# Tuning an antibody Fv against a YlxR domain protein

The starting design was an antibody Fv modelled against a YlxR domain-containing protein from Fundidesulfovibrio, with its heavy chain making most of the contact.

Target: MNPRNEPYAGPVRTCMVCRRRFPKHELTRHIWNGDLTPDVAQILPGRGYYRCAGEACTAKFPKRAAAARKGKGEGKRDEA

Starting Fv: VH: QVQLVQSGAEVKKPGASVKVSCKASGYTIIGHLVHWVRQAPGQGLEYMGWIYAYNGNTNYAQKFQGRVTMTRDTSISTVYMEVRRLRSDDTAVYYCATIERSISVWGQGTLVTVSS VL: DIVMTQSPSSLSASVGDRVTITCRASQNINTHLHWYQHEPGKAPKLLIYAASHLAGGVTSRFSGSGSGTDFTLTISTLQPEDFATYYCLQLKSEPLTFGGGTKVDIK

Heavy CDR1 lay along the target helix bearing Glu55 and Thr58, heavy CDR2 met target Pro38 and Pro62, and heavy CDR3 reached target Arg51. The light chain touched target His25, Val40 and Ile43. Numbering is sequential along each chain. All structures and effects on binding were computed, not measured. Each variant was built on the best design so far, called the parent.

## 1. Heavy L33R, Y52F and E100R

Heavy Leu33 and Tyr52 rested on target Pro38, and heavy Glu100 formed a salt bridge with target Arg51. Predicted binding under these swaps was severely impaired. No reliable pose emerged. Reversing the charge opposite Arg51 was a plausible cause, though untested alone.

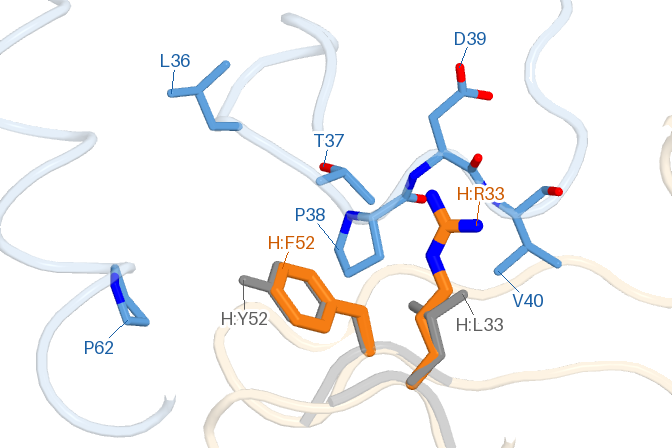
Heavy Y52F and L33R laid onto the parent's pose near target Pro38, with old side chains gray, new ones orange and target residues blue. Only one of the repeated predictions is pictured each time, with dashes for its possible hydrogen bonds; only those that persist from model to model count as bonds in the text.

## 2. Heavy H32G, light K92A and E94F

Heavy His32 touched target Thr58, light Lys92 touched target Ile43, and light Glu94 had no steady partner. In silico, affinity was on par with the parent. The new Gly32 and Ala92 only grazed the target, and Phe94 stayed unengaged. Added contacts, heavy Asn55 with target Asp35 and heavy Arg101 with target Leu27, may have compensated.

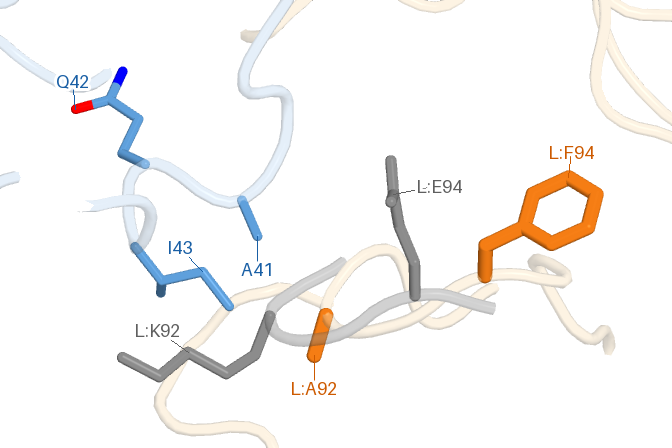
Light K92A and E94F with target Ala41, Gln42 and Ile43.

## 3. Light L91F and K92R

Light Leu91 sat against target Val40, and light Lys92 against target Ile43. Given these swaps, the variant was expected to surpass the parent in binding, and it became the new parent. Phe91 covered target Val40 and Ala41, Arg92 kept Ile43, and heavy Asn55 met target Asp35. The larger ring perhaps filled this hydrophobic patch better, but neither swap was isolated.

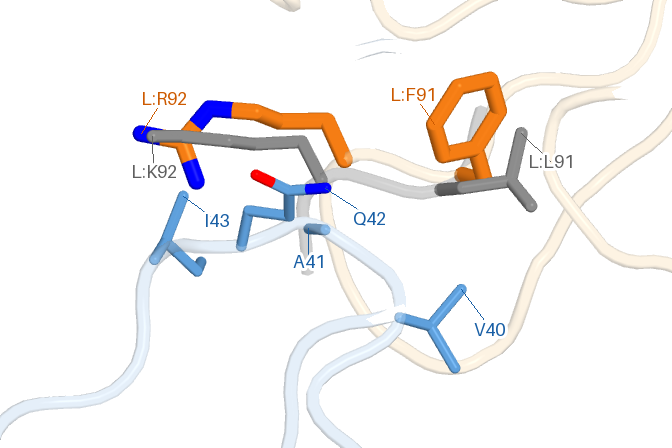
Light L91F and K92R with target Val40, Ala41 and Ile43.

## 4. Heavy G31Q and L33V, light Y49T

Heavy Gly31 made a backbone hydrogen bond to target Arg51, heavy Leu33 touched target Pro38, and light framework Tyr49 touched target His25. Modelled binding was impaired. The pose was too uncertain to explain why, though shortening two contacting side chains could have loosened the fit.

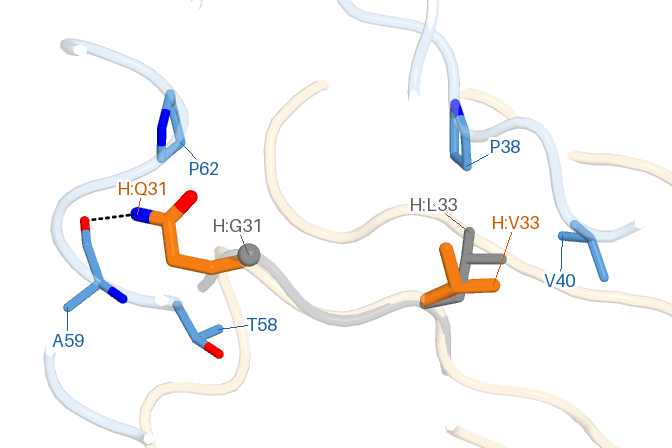
Heavy G31Q and L33V with target Pro38, Thr58 and Pro62.

## 5. Heavy I30R, light Y49T and H53Y

Heavy Ile30 lacked a steady partner, while light Tyr49 and His53 both leaned on target His25. Computed affinity declined relative to the parent. Tyr53 reached target Tyr8 and His25, but Arg30 and Thr49 held nothing consistently. Y49T appeared in both this variant and the previous one, making it a suspect, though contacts gained elsewhere blurred the picture.

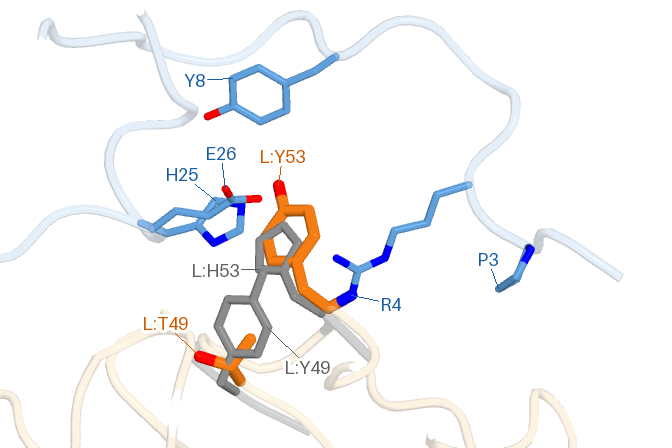
Light H53Y and Y49T with target Tyr8, His25 and Glu26.

## 6. Heavy Y27V and Y52R

Heavy Tyr27 brushed target Glu55, and heavy Tyr52 lay across target Leu36 and Pro38. The variant was expected to fall far short of the parent in binding. It could not be placed confidently; a charged arginine probably suited that nonpolar patch poorly.

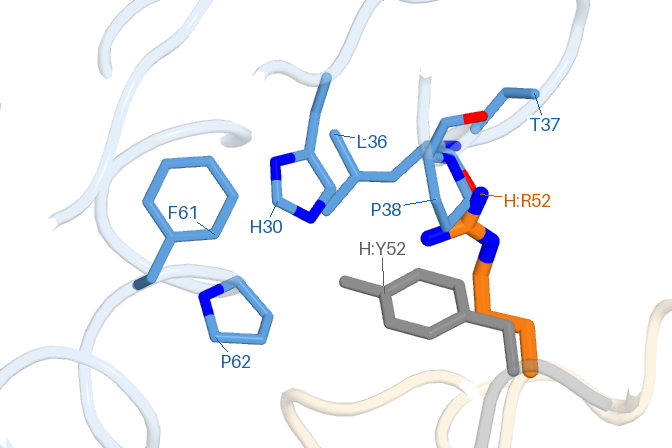
Heavy Y52R laid onto the parent's pose near target Leu36 and Pro38.

## 7. Heavy L33I and Y52H

Heavy Leu33 and Tyr52 shared target Pro38, with the tyrosine also covering target Leu36. Predicted binding was greatly impaired, and no dependable pose remained. Isoleucine branches nearer the backbone and histidine is smaller and more polar than tyrosine, so either might have spoiled a close fit.

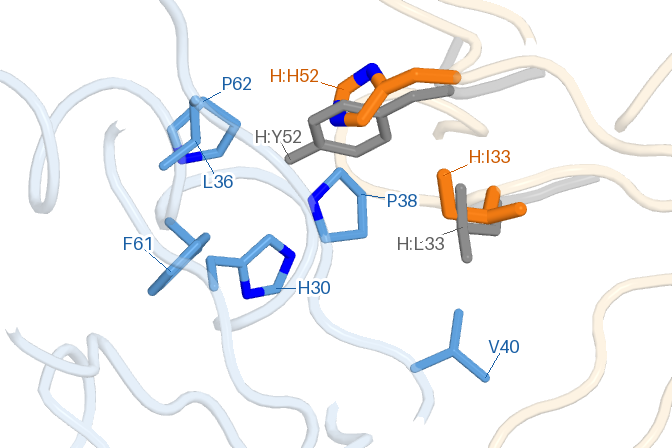
Heavy Y52H and L33I laid onto the parent's pose near target Leu36 and Pro38.

## 8. Light G56P

Light Gly56 had no lasting target contact. In silico, affinity matched the parent's. Proline also stayed unengaged, which probably explained the tolerance. Elsewhere, heavy Asn57 replaced heavy Asn55 in hydrogen bonding to target Asp35.

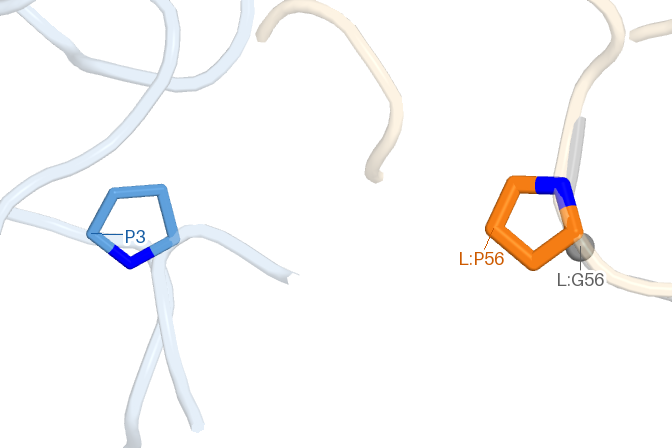
Light G56P with target Pro3.

## 9. Heavy G31R, light G56N

Heavy Gly31 bonded through its backbone to target Arg51, while light Gly56 was free. The variant was expected to bind about as well as the parent. Arg31 traded that bond for contact with target Pro62, apparently an even exchange, and Asn56 found no steady partner.

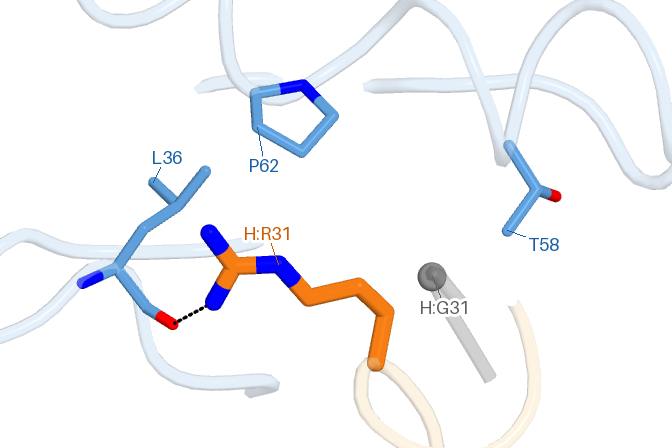
Heavy G31R with target Leu36, Thr58 and Pro62.

## 10. Heavy I103W

Heavy Ile103 rested against target Ala53. Modelled binding under this swap was preserved. Tryptophan touched the same alanine and nothing more, so its extra bulk seemingly went unused.

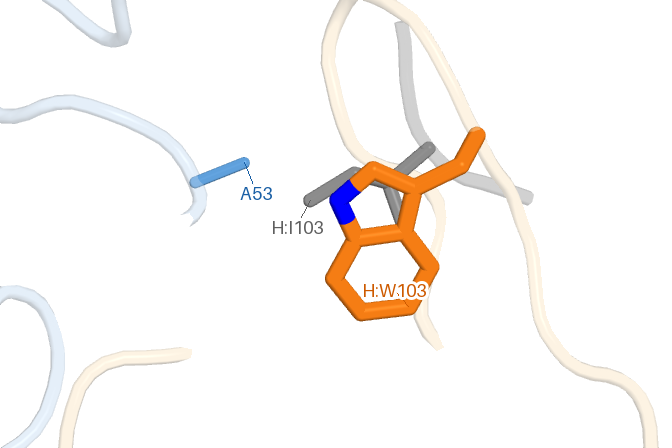
Heavy I103W with target Ala53.

## 11. Light Y49L

Light Tyr49 lay against target His25. Computed affinity stayed level with the parent's. Leucine kept that contact, and heavy Ser102 picked up target Glu26. Since threonine had lost the contact, hydrophobic reach may have mattered more here than an aromatic ring.

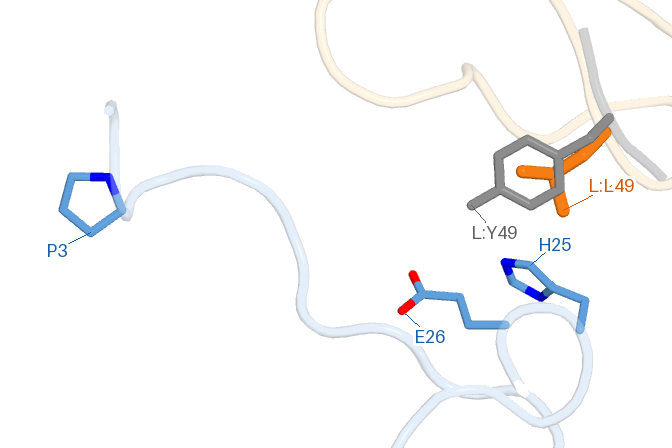
Light Y49L with target Pro3, His25 and Glu26.

## 12. Heavy Y52S, Y54D and E100Q

Heavy Tyr52 and Tyr54 together covered target Leu36, Pro38 and Pro62. Heavy Glu100 paired with target Arg51 and hydrogen bonded to target Thr28. Binding was expected to fall well short of the parent's. No trustworthy pose resulted. Losing two rings and a salt bridge probably removed too much, though the blame could not be divided.

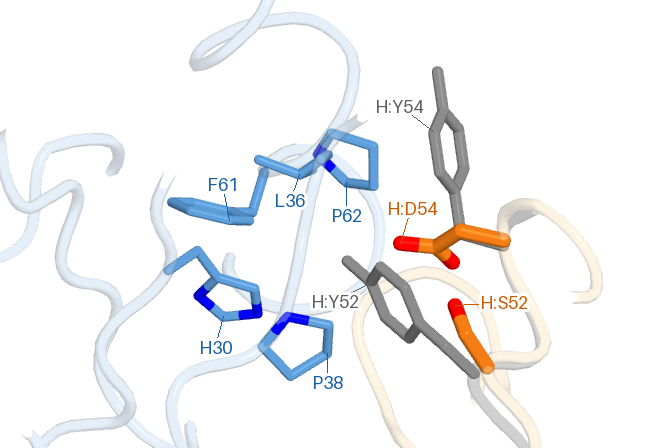
Heavy Y54D and Y52S laid onto the parent's pose near target Leu36, Pro38 and Pro62.

## 13. Heavy Y54W and R101P, light H53R

Heavy Tyr54 touched target Leu36 and Pro62, heavy Arg101 touched target His25 and Gln42, and light His53 also met His25. Predicted binding improved, and all three swaps were carried forward.

Trp54 lay on target Pro62 and Lys63, Pro101 on target His25 and Glu26, and Arg53 on His25. Heavy Ile30, Trp50 and Tyr52 gained target Ala59, Pro38 and His30, respectively. A broader ring and a stiffer CDR3 may have seated the Fv more closely, but the credit belonged to the set.

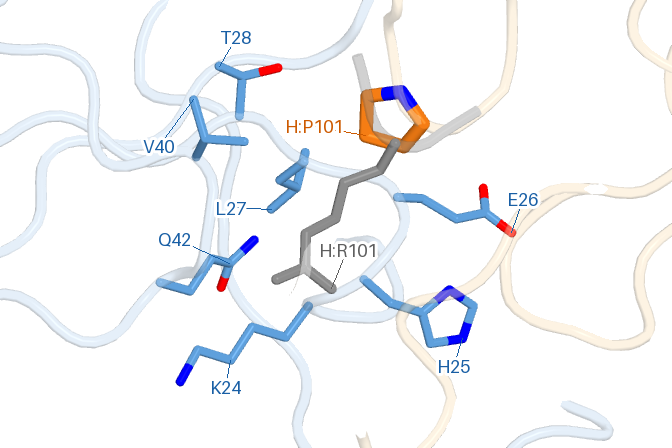
Heavy R101P with target His25, Glu26 and Gln42.

## 14. Heavy I103K

Heavy Ile103 now only grazed target Ala53. In silico, affinity improved over the parent, and the swap was kept. Lysine grazed Ala53 too, and heavy Gly31 lost its bond to target Arg51, so the contacts did not explain the gain. Attraction to nearby target Glu55 was one possibility.

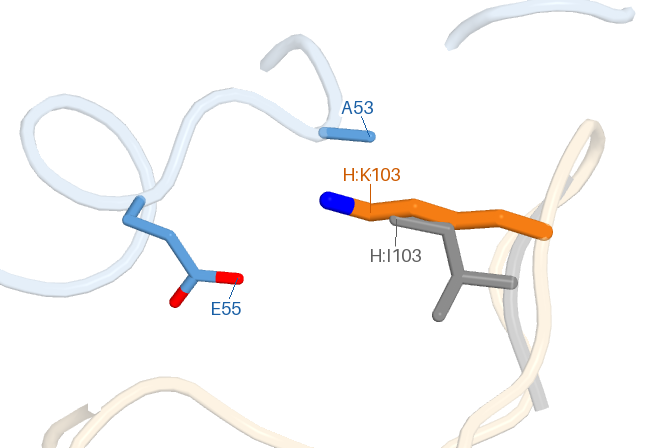
Heavy I103K with target Ala53 and Glu55.

## 15. Heavy H32Y

Heavy His32 hydrogen bonded to target Glu55 and touched target Thr58. The variant was expected to roughly equal the parent in binding. Tyrosine kept only Thr58, while light Val58 gained a backbone bond to target Asn2. The Glu55 bond therefore seemed replaceable.

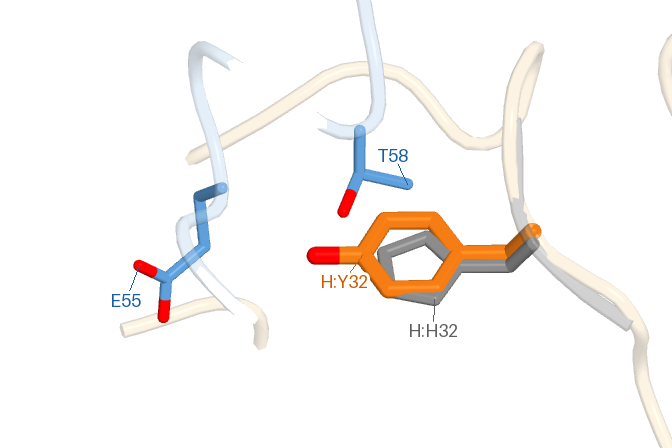
Heavy H32Y with target Glu55 and Thr58.

## 16. Light R53N and F91H

Light Arg53 lay against target Asn5 and His25, and light Phe91 against target Val40. Modelled binding under these swaps was impaired. Both replacements merely skimmed the target, and light His32 lost its bond to the backbone of target Ala41. Looser light-chain packing likely outweighed new heavy-chain bonds to target Arg51 and Ala53.

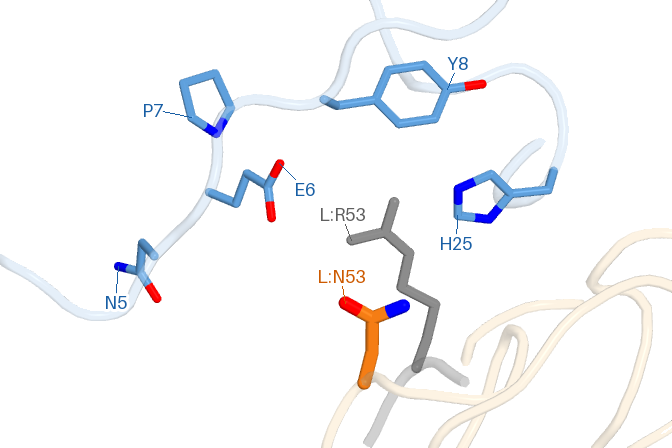
Light R53N with target Asn5, Tyr8 and His25.

## The resulting design and what the target favored

Variant 14 was the overall best, with a confidently modelled interface and far better predicted binding than the start. It carried heavy Y54W, R101P and I103K with light H53R, L91F and K92R.

Final Fv: VH: QVQLVQSGAEVKKPGASVKVSCKASGYTIIGHLVHWVRQAPGQGLEYMGWIYAWNGNTNYAQKFQGRVTMTRDTSISTVYMEVRRLRSDDTAVYYCATIEPSKSVWGQGTLVTVSS VL: DIVMTQSPSSLSASVGDRVTITCRASQNINTHLHWYQHEPGKAPKLLIYAASRLAGGVTSRFSGSGSGTDFTLTISTLQPEDFATYYCLQFRSEPLTFGGGTKVDIK

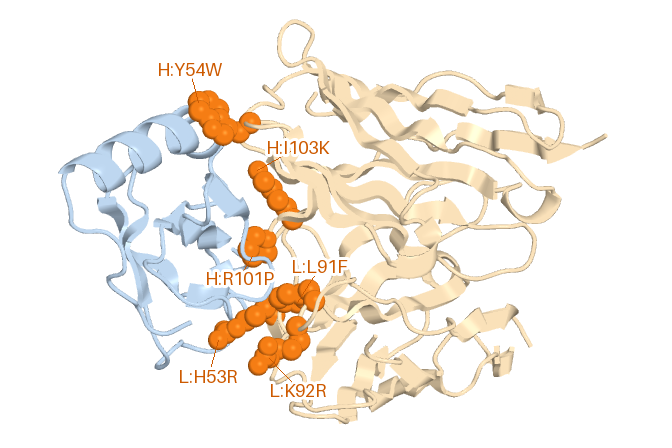
The final complex, with the target pale blue, the binder pale orange and side chains changed from the start as orange spheres.

The predictions favored a hydrophobic heavy-chain core, with Leu33, Trp50 and Tyr52 around target Pro38 and a large aromatic at heavy 54 over target Pro62. Beside it, acidic heavy Glu100 paired with target Arg51, and heavy Asn55 bonded to target Asp35. Heavy CDR3 did best with proline at 101 and lysine at 103, the latter being the only gain shown by a single swap.

On the light chain, the favored combination put phenylalanine at 91 on target Val40, long arginines at 53 and 92 on target His25 and Ile43, and tyrosine or leucine at 49. Heavy 32 and light 56 tolerated change.

The predictions argued against disturbing heavy Leu33 and Tyr52, removing the acid at heavy 100, or placing small polar residues at light 49, 53 and 91. Each warning came from combined swaps, so the cost of any one alone remained uncertain.